Designing a minibinder against a bacterial FMN-binding protein

Target sequence: MRFHPLTLLAPALVLTQPAVAEVYLTPEQAQAALFPGQALTPLPVTLTGAQVDAIESKSGVDVRNKAVQAWRAPDGATFILDEVLGKHEFISLAVAISKDGAVQGVEILEYKESYGHEVREAEWLAQFKGKTAADTLKLEKDVTNISGATLSSKHVTDGVHRLLVTWNVALKP

Starting binder, 75 residues: QLSDDEEHYKELEKIQKKRNEKLEERLKAVEKSQGSSPAGLAAVARIKLQSWREFREEADKAYREYREREERREQ

This is the structural model for those sequences.
Amino acid sequence: MRFHPLTLLAPALVLTQPAVAEVYLTPEQAQAALFPGQALTPLPVTLTGAQVDAIESKSGVDVRNKAVQAWRAPDGATFILDEVLGKHEFISLAVAISKDGAVQGVEILEYKESYGHEVREAEWLAQFKGKTAADTLKLEKDVTNISGATLSSKHVTDGVHRLLVTWNVALKP
Amino acid sequence: QLSDDEEHYKELEKIQKKRNEKLEERLKAVEKSQGSSPAGLAAVARIKLQSWREFREEADKAYREYREREERREQ
């Protein structure tokens, strides 16, 4: 007997979930992750044309936003919120820079592409720790490439470099 | 196809440029009206965080529309 009255199961409401954006951290959560227990003060910095030119020359990376989204920690460190372009969508990131101009940490806030989510992995991001504006910051030199995510890992690396140079030019405590 | 990708990249650039201009204008207005007072600094922080949320929402909408067009073309 292969027939059962179990065909009266609860209605199969087909829940087609909309594509959910991959927001890993809000800006407030990234601030708390990089600066636990610290109250950050916003830095109202807008880059001048001369500062933009200097950053682009020294980093080799275009500056697209003059209103730097930066905050200062009590110990003199800096939190910067920014984005870089992945393949078809922006990658949202935050960088913590010590009072002396070295990366303290990098967080990926949002990544929505089908490939390249490995740029969020702690081991890969840890390679930025201690880097300064003077470091090379290039894939296959001082930052490992991620197979299948070369464009995203390149743009994150270039973005971190641009932000270190931005700090050097405009955000020193 | 390439022309759809090019339109998408132009839309993303437009969204980013519009966000940057709006952010600069709002920050300038707060500086003029409140300077670096505690209320002014609180407004700067709120404006930056709001700018991030609004930009993210517009970029996400543009990306969803791009994906939906690509899915229809694959039929």

The site combined target strands, carrying W71, L81, E83, F90, S92, L109 and E110, with the loops around R64 and H88 and the helical residue P27. The binder's first helix ran past the H88 and R64 loops, while its second stretched from target P42 across the strands to H88. No experiment supports the structures or binding outcomes described here; all are computed predictions.

1. E24V, in the first helix, gave a predicted loss. Glutamate had only grazed target K66 and A67, whereas valine sat against T46 and A67. However, binder N20 moved its backbone hydrogen bond from target R64 to K66 and A67, and binder Q16 lost its bond to target E83. The new nonpolar contact may have come at the expense of these polar ones.

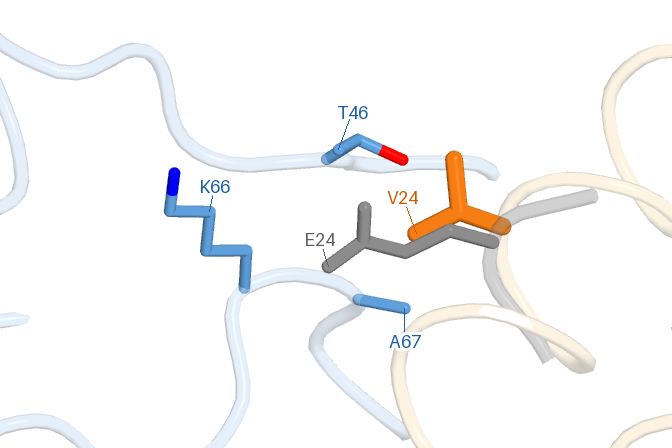
E24V near target T46, K66 and A67, with the old side chain gray, the new one orange and target residues blue. These views use one predicted model apiece and draw its polar contacts as dashes; the text goes by what most predictions agree on, which may be fewer bonds.

2. With Y9A and Q16N, both in the first helix, predicted binding was much weaker. Alanine gave up the tyrosine's contacts with target K87 and H88. Glutamine had lain against target R64 and F90 and hydrogen-bonded to E83; the shorter asparagine bonded instead to N65 and the R64 backbone. Either mutation could have been responsible.

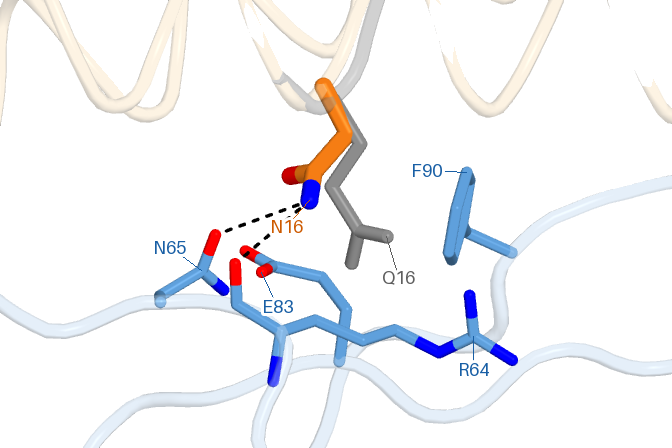
Q16N with target R64, N65, E83 and F90.

3. D60E and Y66H, in the second helix, made the design less likely to bind, by the model. Glutamate kept the aspartate's salt bridge to target K112 but not its close packing there. Histidine only brushed target H88, which tyrosine had both leaned on and hydrogen-bonded. Both contacts thinned, so the cost could not be assigned to one.

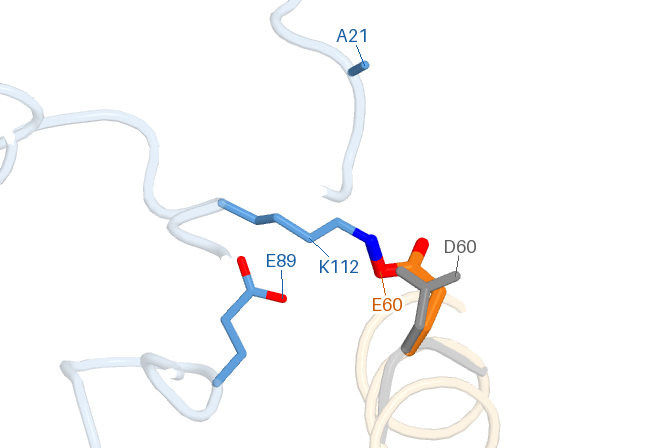
D60E with target A21, E89 and K112.

4. Combining L49F with Y66S produced a large predicted loss. The model could not place this variant reliably, leaving no new contacts to interpret. Leucine, in the second helix, had fitted against target P27, E28 and W71. Phenylalanine might have crowded that spot, and serine might have been too short to reach target H88.

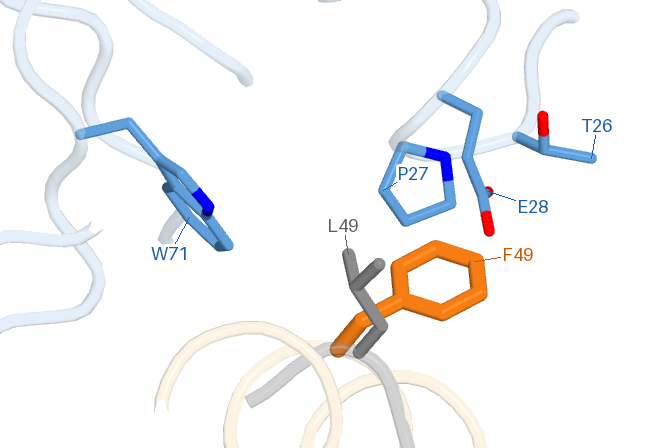
L49F, overlaid on the earlier design's pose, with target T26, P27, E28 and W71.

5. N20H with E24N also left predicted binding far weaker, again without a dependable arrangement of the chains. Binder N20 had hydrogen-bonded to the target R64 backbone and rested against N65, while E24 had hardly participated. Disturbing the loop contact was a plausible cause, though untested on its own here.

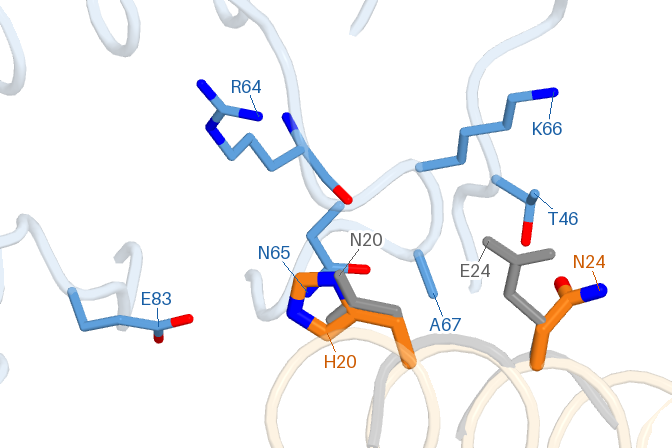
N20H and E24N, overlaid on the earlier design's pose, with target T46, R64, N65, K66, A67 and E83.

6. R67M left predicted binding essentially unchanged, and it was not kept. Neither side chain, late in the second helix, made lasting contact with the target, which probably explained why removing the charge mattered so little.

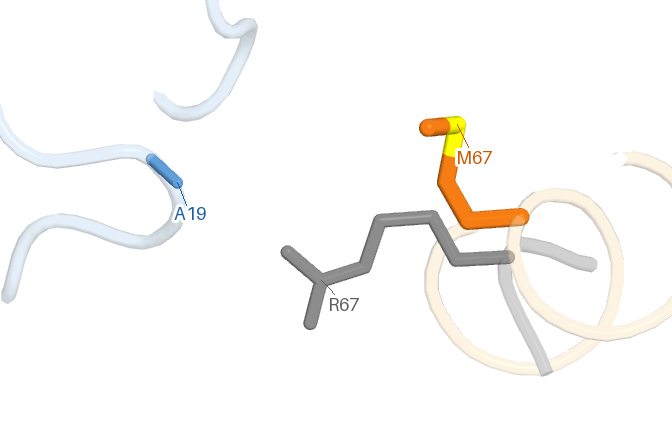
R67M with target A19.

7. Y9A together with Y66W brought no appreciable predicted gain or loss, and neither was retained. Alanine again abandoned target K87 and H88, while tryptophan stayed against H88 without the tyrosine's hydrogen bond. Y9 thus appeared dispensable, unless the larger ring compensated. That cast suspicion on Q16N in variant 2.

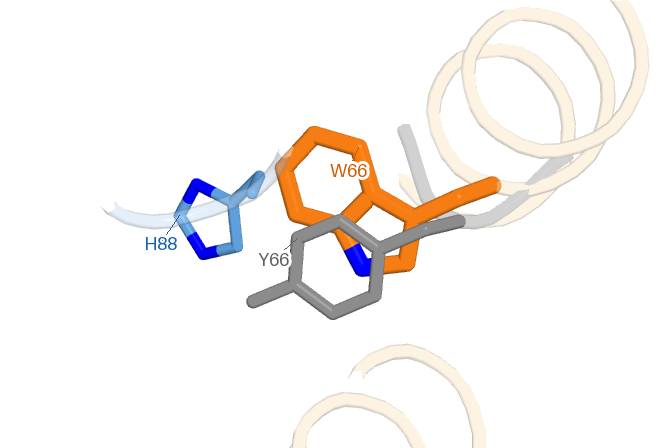
Y66W with target H88.

8. A predicted loss followed Y9K and Q16N. Lysine made only glancing contact with target K87. Asparagine bonded to target N65 but no longer reached E83 or F90. Both variants containing Q16N had declined, suggesting that glutamine's extra length was useful, although position 9 had changed each time too.

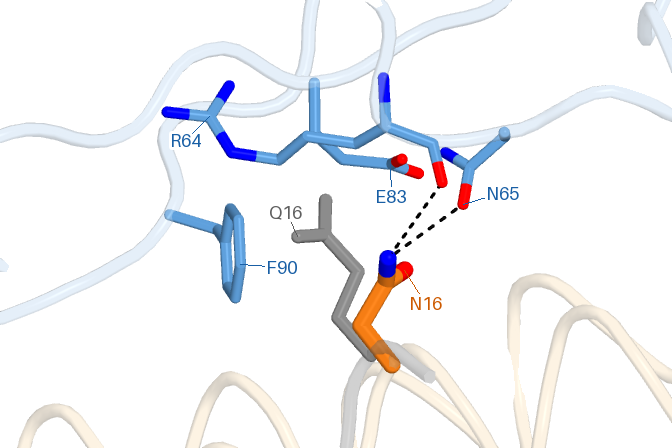
Q16N with target R64, N65, E83 and F90.

9. L49W alone made binding much less likely, by the model. Tryptophan touched target P27 but lost the leucine's contacts with E28 and W71. Read alongside variant 4, this suggested that the space between P27 and W71 accommodated a branched aliphatic side chain better than a broad, rigid ring.

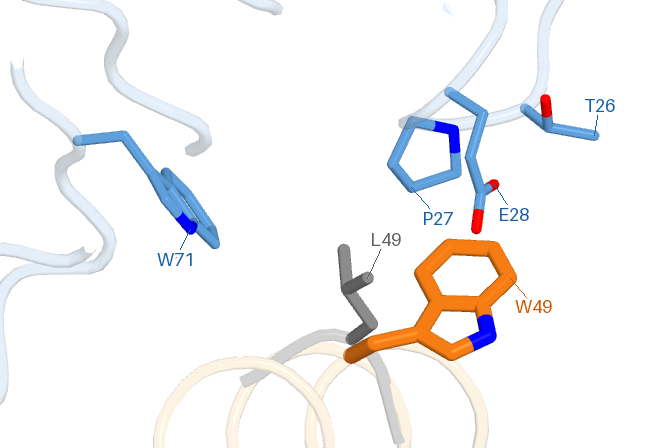
L49W with target T26, P27, E28 and W71.

10. For W52F with Y63S, both in the second helix, predicted binding held about level, so the starting sequence remained the best design so far. Phenylalanine covered target P27, L81 and L109 as tryptophan had, and touched S92 without hydrogen-bonding to it. Serine traded the tyrosine's packing against target H88 and E89 for a hydrogen bond to E89. A smaller ring seemed tolerable at 52.

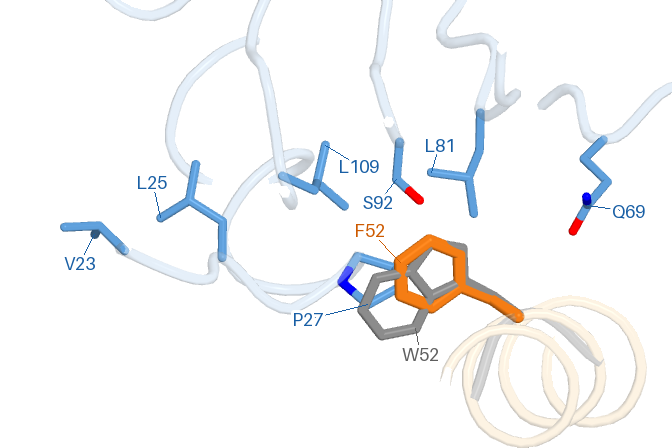
W52F with target V23, L25, P27, Q69, L81, S92 and L109.

11. N20Y caused a large predicted loss. Tyrosine lay against target R64 and N65 and hydrogen-bonded to E83, but the asparagine's bond to the R64 backbone disappeared. Binder Y9 and L23 also lost their packing against target H88 and Q69, respectively. As with histidine, a ring may have fitted this loop less well than a small amide.

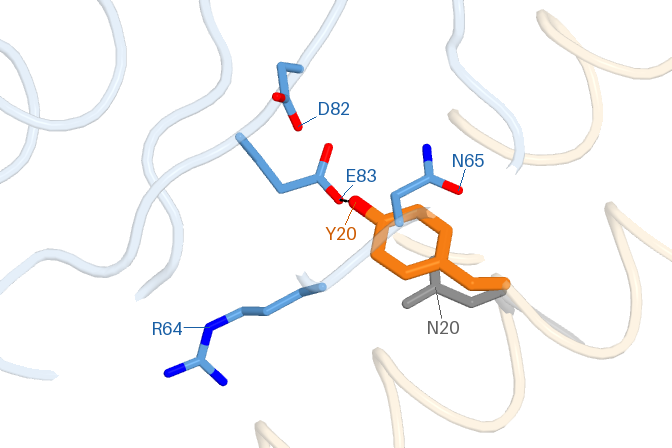
N20Y with target R64, N65, D82 and E83.

12. W52Y gave a predicted gain and became the best design so far. Tyrosine lost the tryptophan's contact with target L109, but stayed against P27 and L81, kept the hydrogen bond to S92 and added one to E110. Nearby, binder R56 gained a salt bridge to target E89 and a bond to the F90 backbone. A ring tipped with a hydroxyl, which phenylalanine lacked, apparently suited this nonpolar patch with its polar rim.

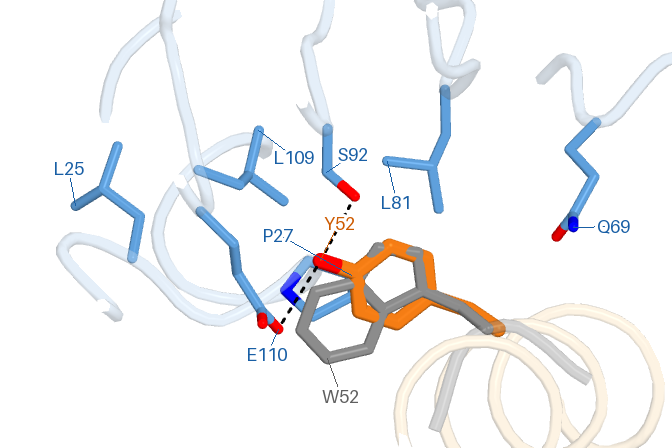
W52Y with target L25, P27, Q69, L81, S92, L109 and E110.

13. Adding K48H and A59V, in the second helix, made predicted binding stronger, and both were carried forward with Y52. Histidine preserved the lysine's contacts with target Q69, W71 and the V68 backbone, gave up P42 and the L43 backbone, and reached A67. Valine settled against target E89 and F90, which alanine had scarcely reached. Filling that gap may have helped, but neither mutation was tested alone.

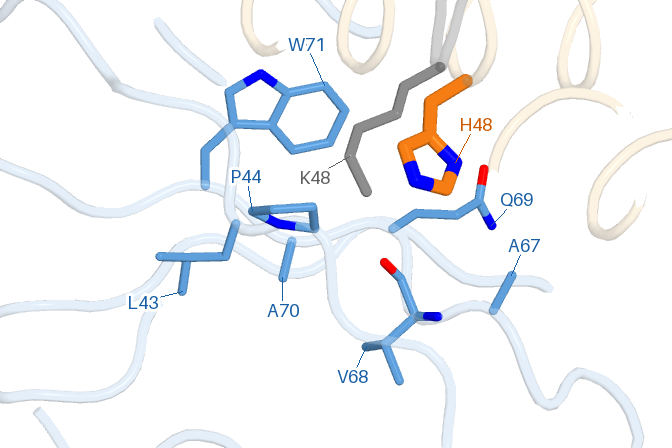
K48H with target L43, P44, A67, V68, Q69, A70 and W71.

14. N20D and H48Q left predicted binding far weaker than in the best design so far. Aspartate bonded to target N65 and the K66 and A67 backbone instead of the R64 backbone; unlike asparagine, its charged side chain could not donate a hydrogen bond. Glutamine kept target W71 and touched P44, but lost A67, V68 and Q69. Either change might have accounted for the drop.

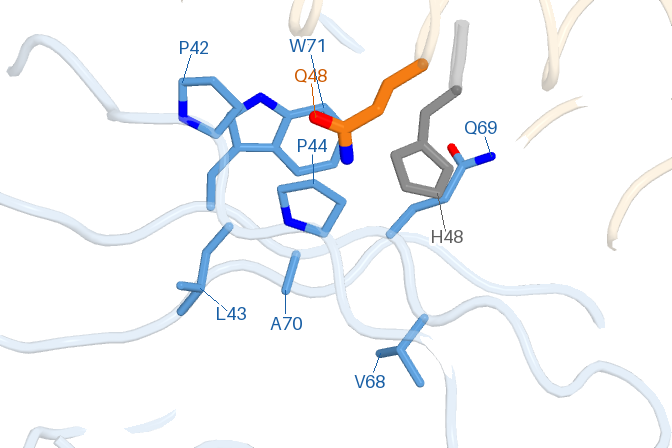
H48Q with target P42, L43, P44, V68, Q69, A70 and W71.

15. L49A led to a predicted loss. Alanine fell short of target P27 and W71 and only skimmed Q69. Since larger side chains had also fared badly, leucine seemed to be about the size this spot required.

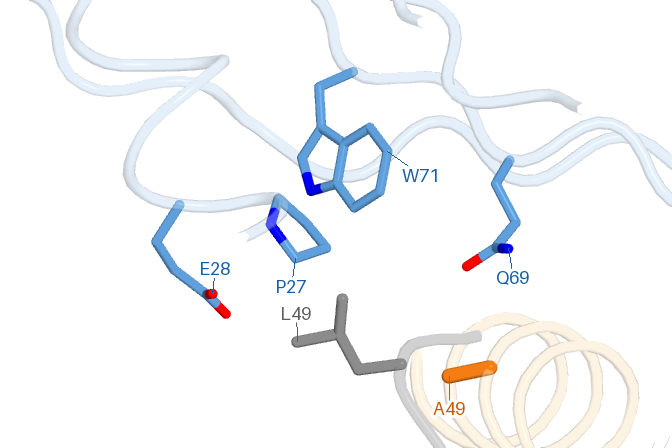
L49A with target P27, E28, Q69 and W71.

The best design overall was variant 13, carrying K48H, W52Y and A59V. It was more likely to bind than the start, by the model, and its interface was predicted with confidence.

Final binder: QLSDDEEHYKELEKIQKKRNEKLEERLKAVEKSQGSSPAGLAAVARIHLQSYREFREEVDKAYREYREREERREQ

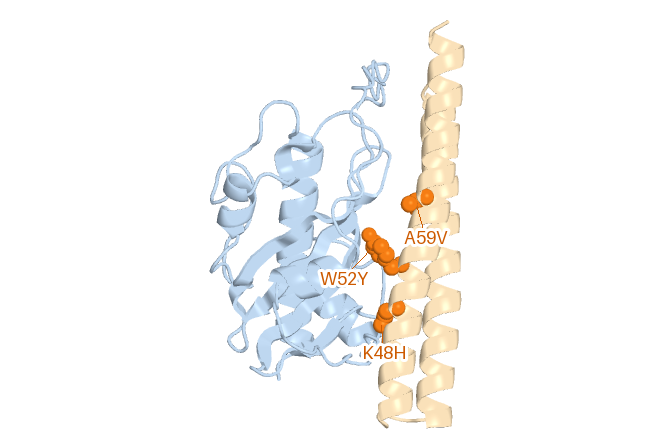
The final complex, with the target pale blue, the binder pale orange and side chains that differ from the start as orange spheres.

For this target, the predictions favored a second helix with a medium-sized aliphatic residue at 49, between target P27 and W71, and a tyrosine at 52 that covered target L81 while bonding to S92 and E110. They favored binder H48 and V59 as a pair, facing target W71 and F90 respectively. On the first helix they favored a small neutral amide at 20, bonded to the target R64 backbone, and, less certainly, glutamine at 16 reaching target F90. Binder R19, R56 and D60 supplied salt bridges to the target, though their individual worth was not tested. Positions 9, 63 and 67 looked more forgiving, and a large aromatic at 66 maintained contact with target H88. The changes to avoid, by these predictions, were rings or alanine at 49, valine at 24, and rings or possibly an acid at 20.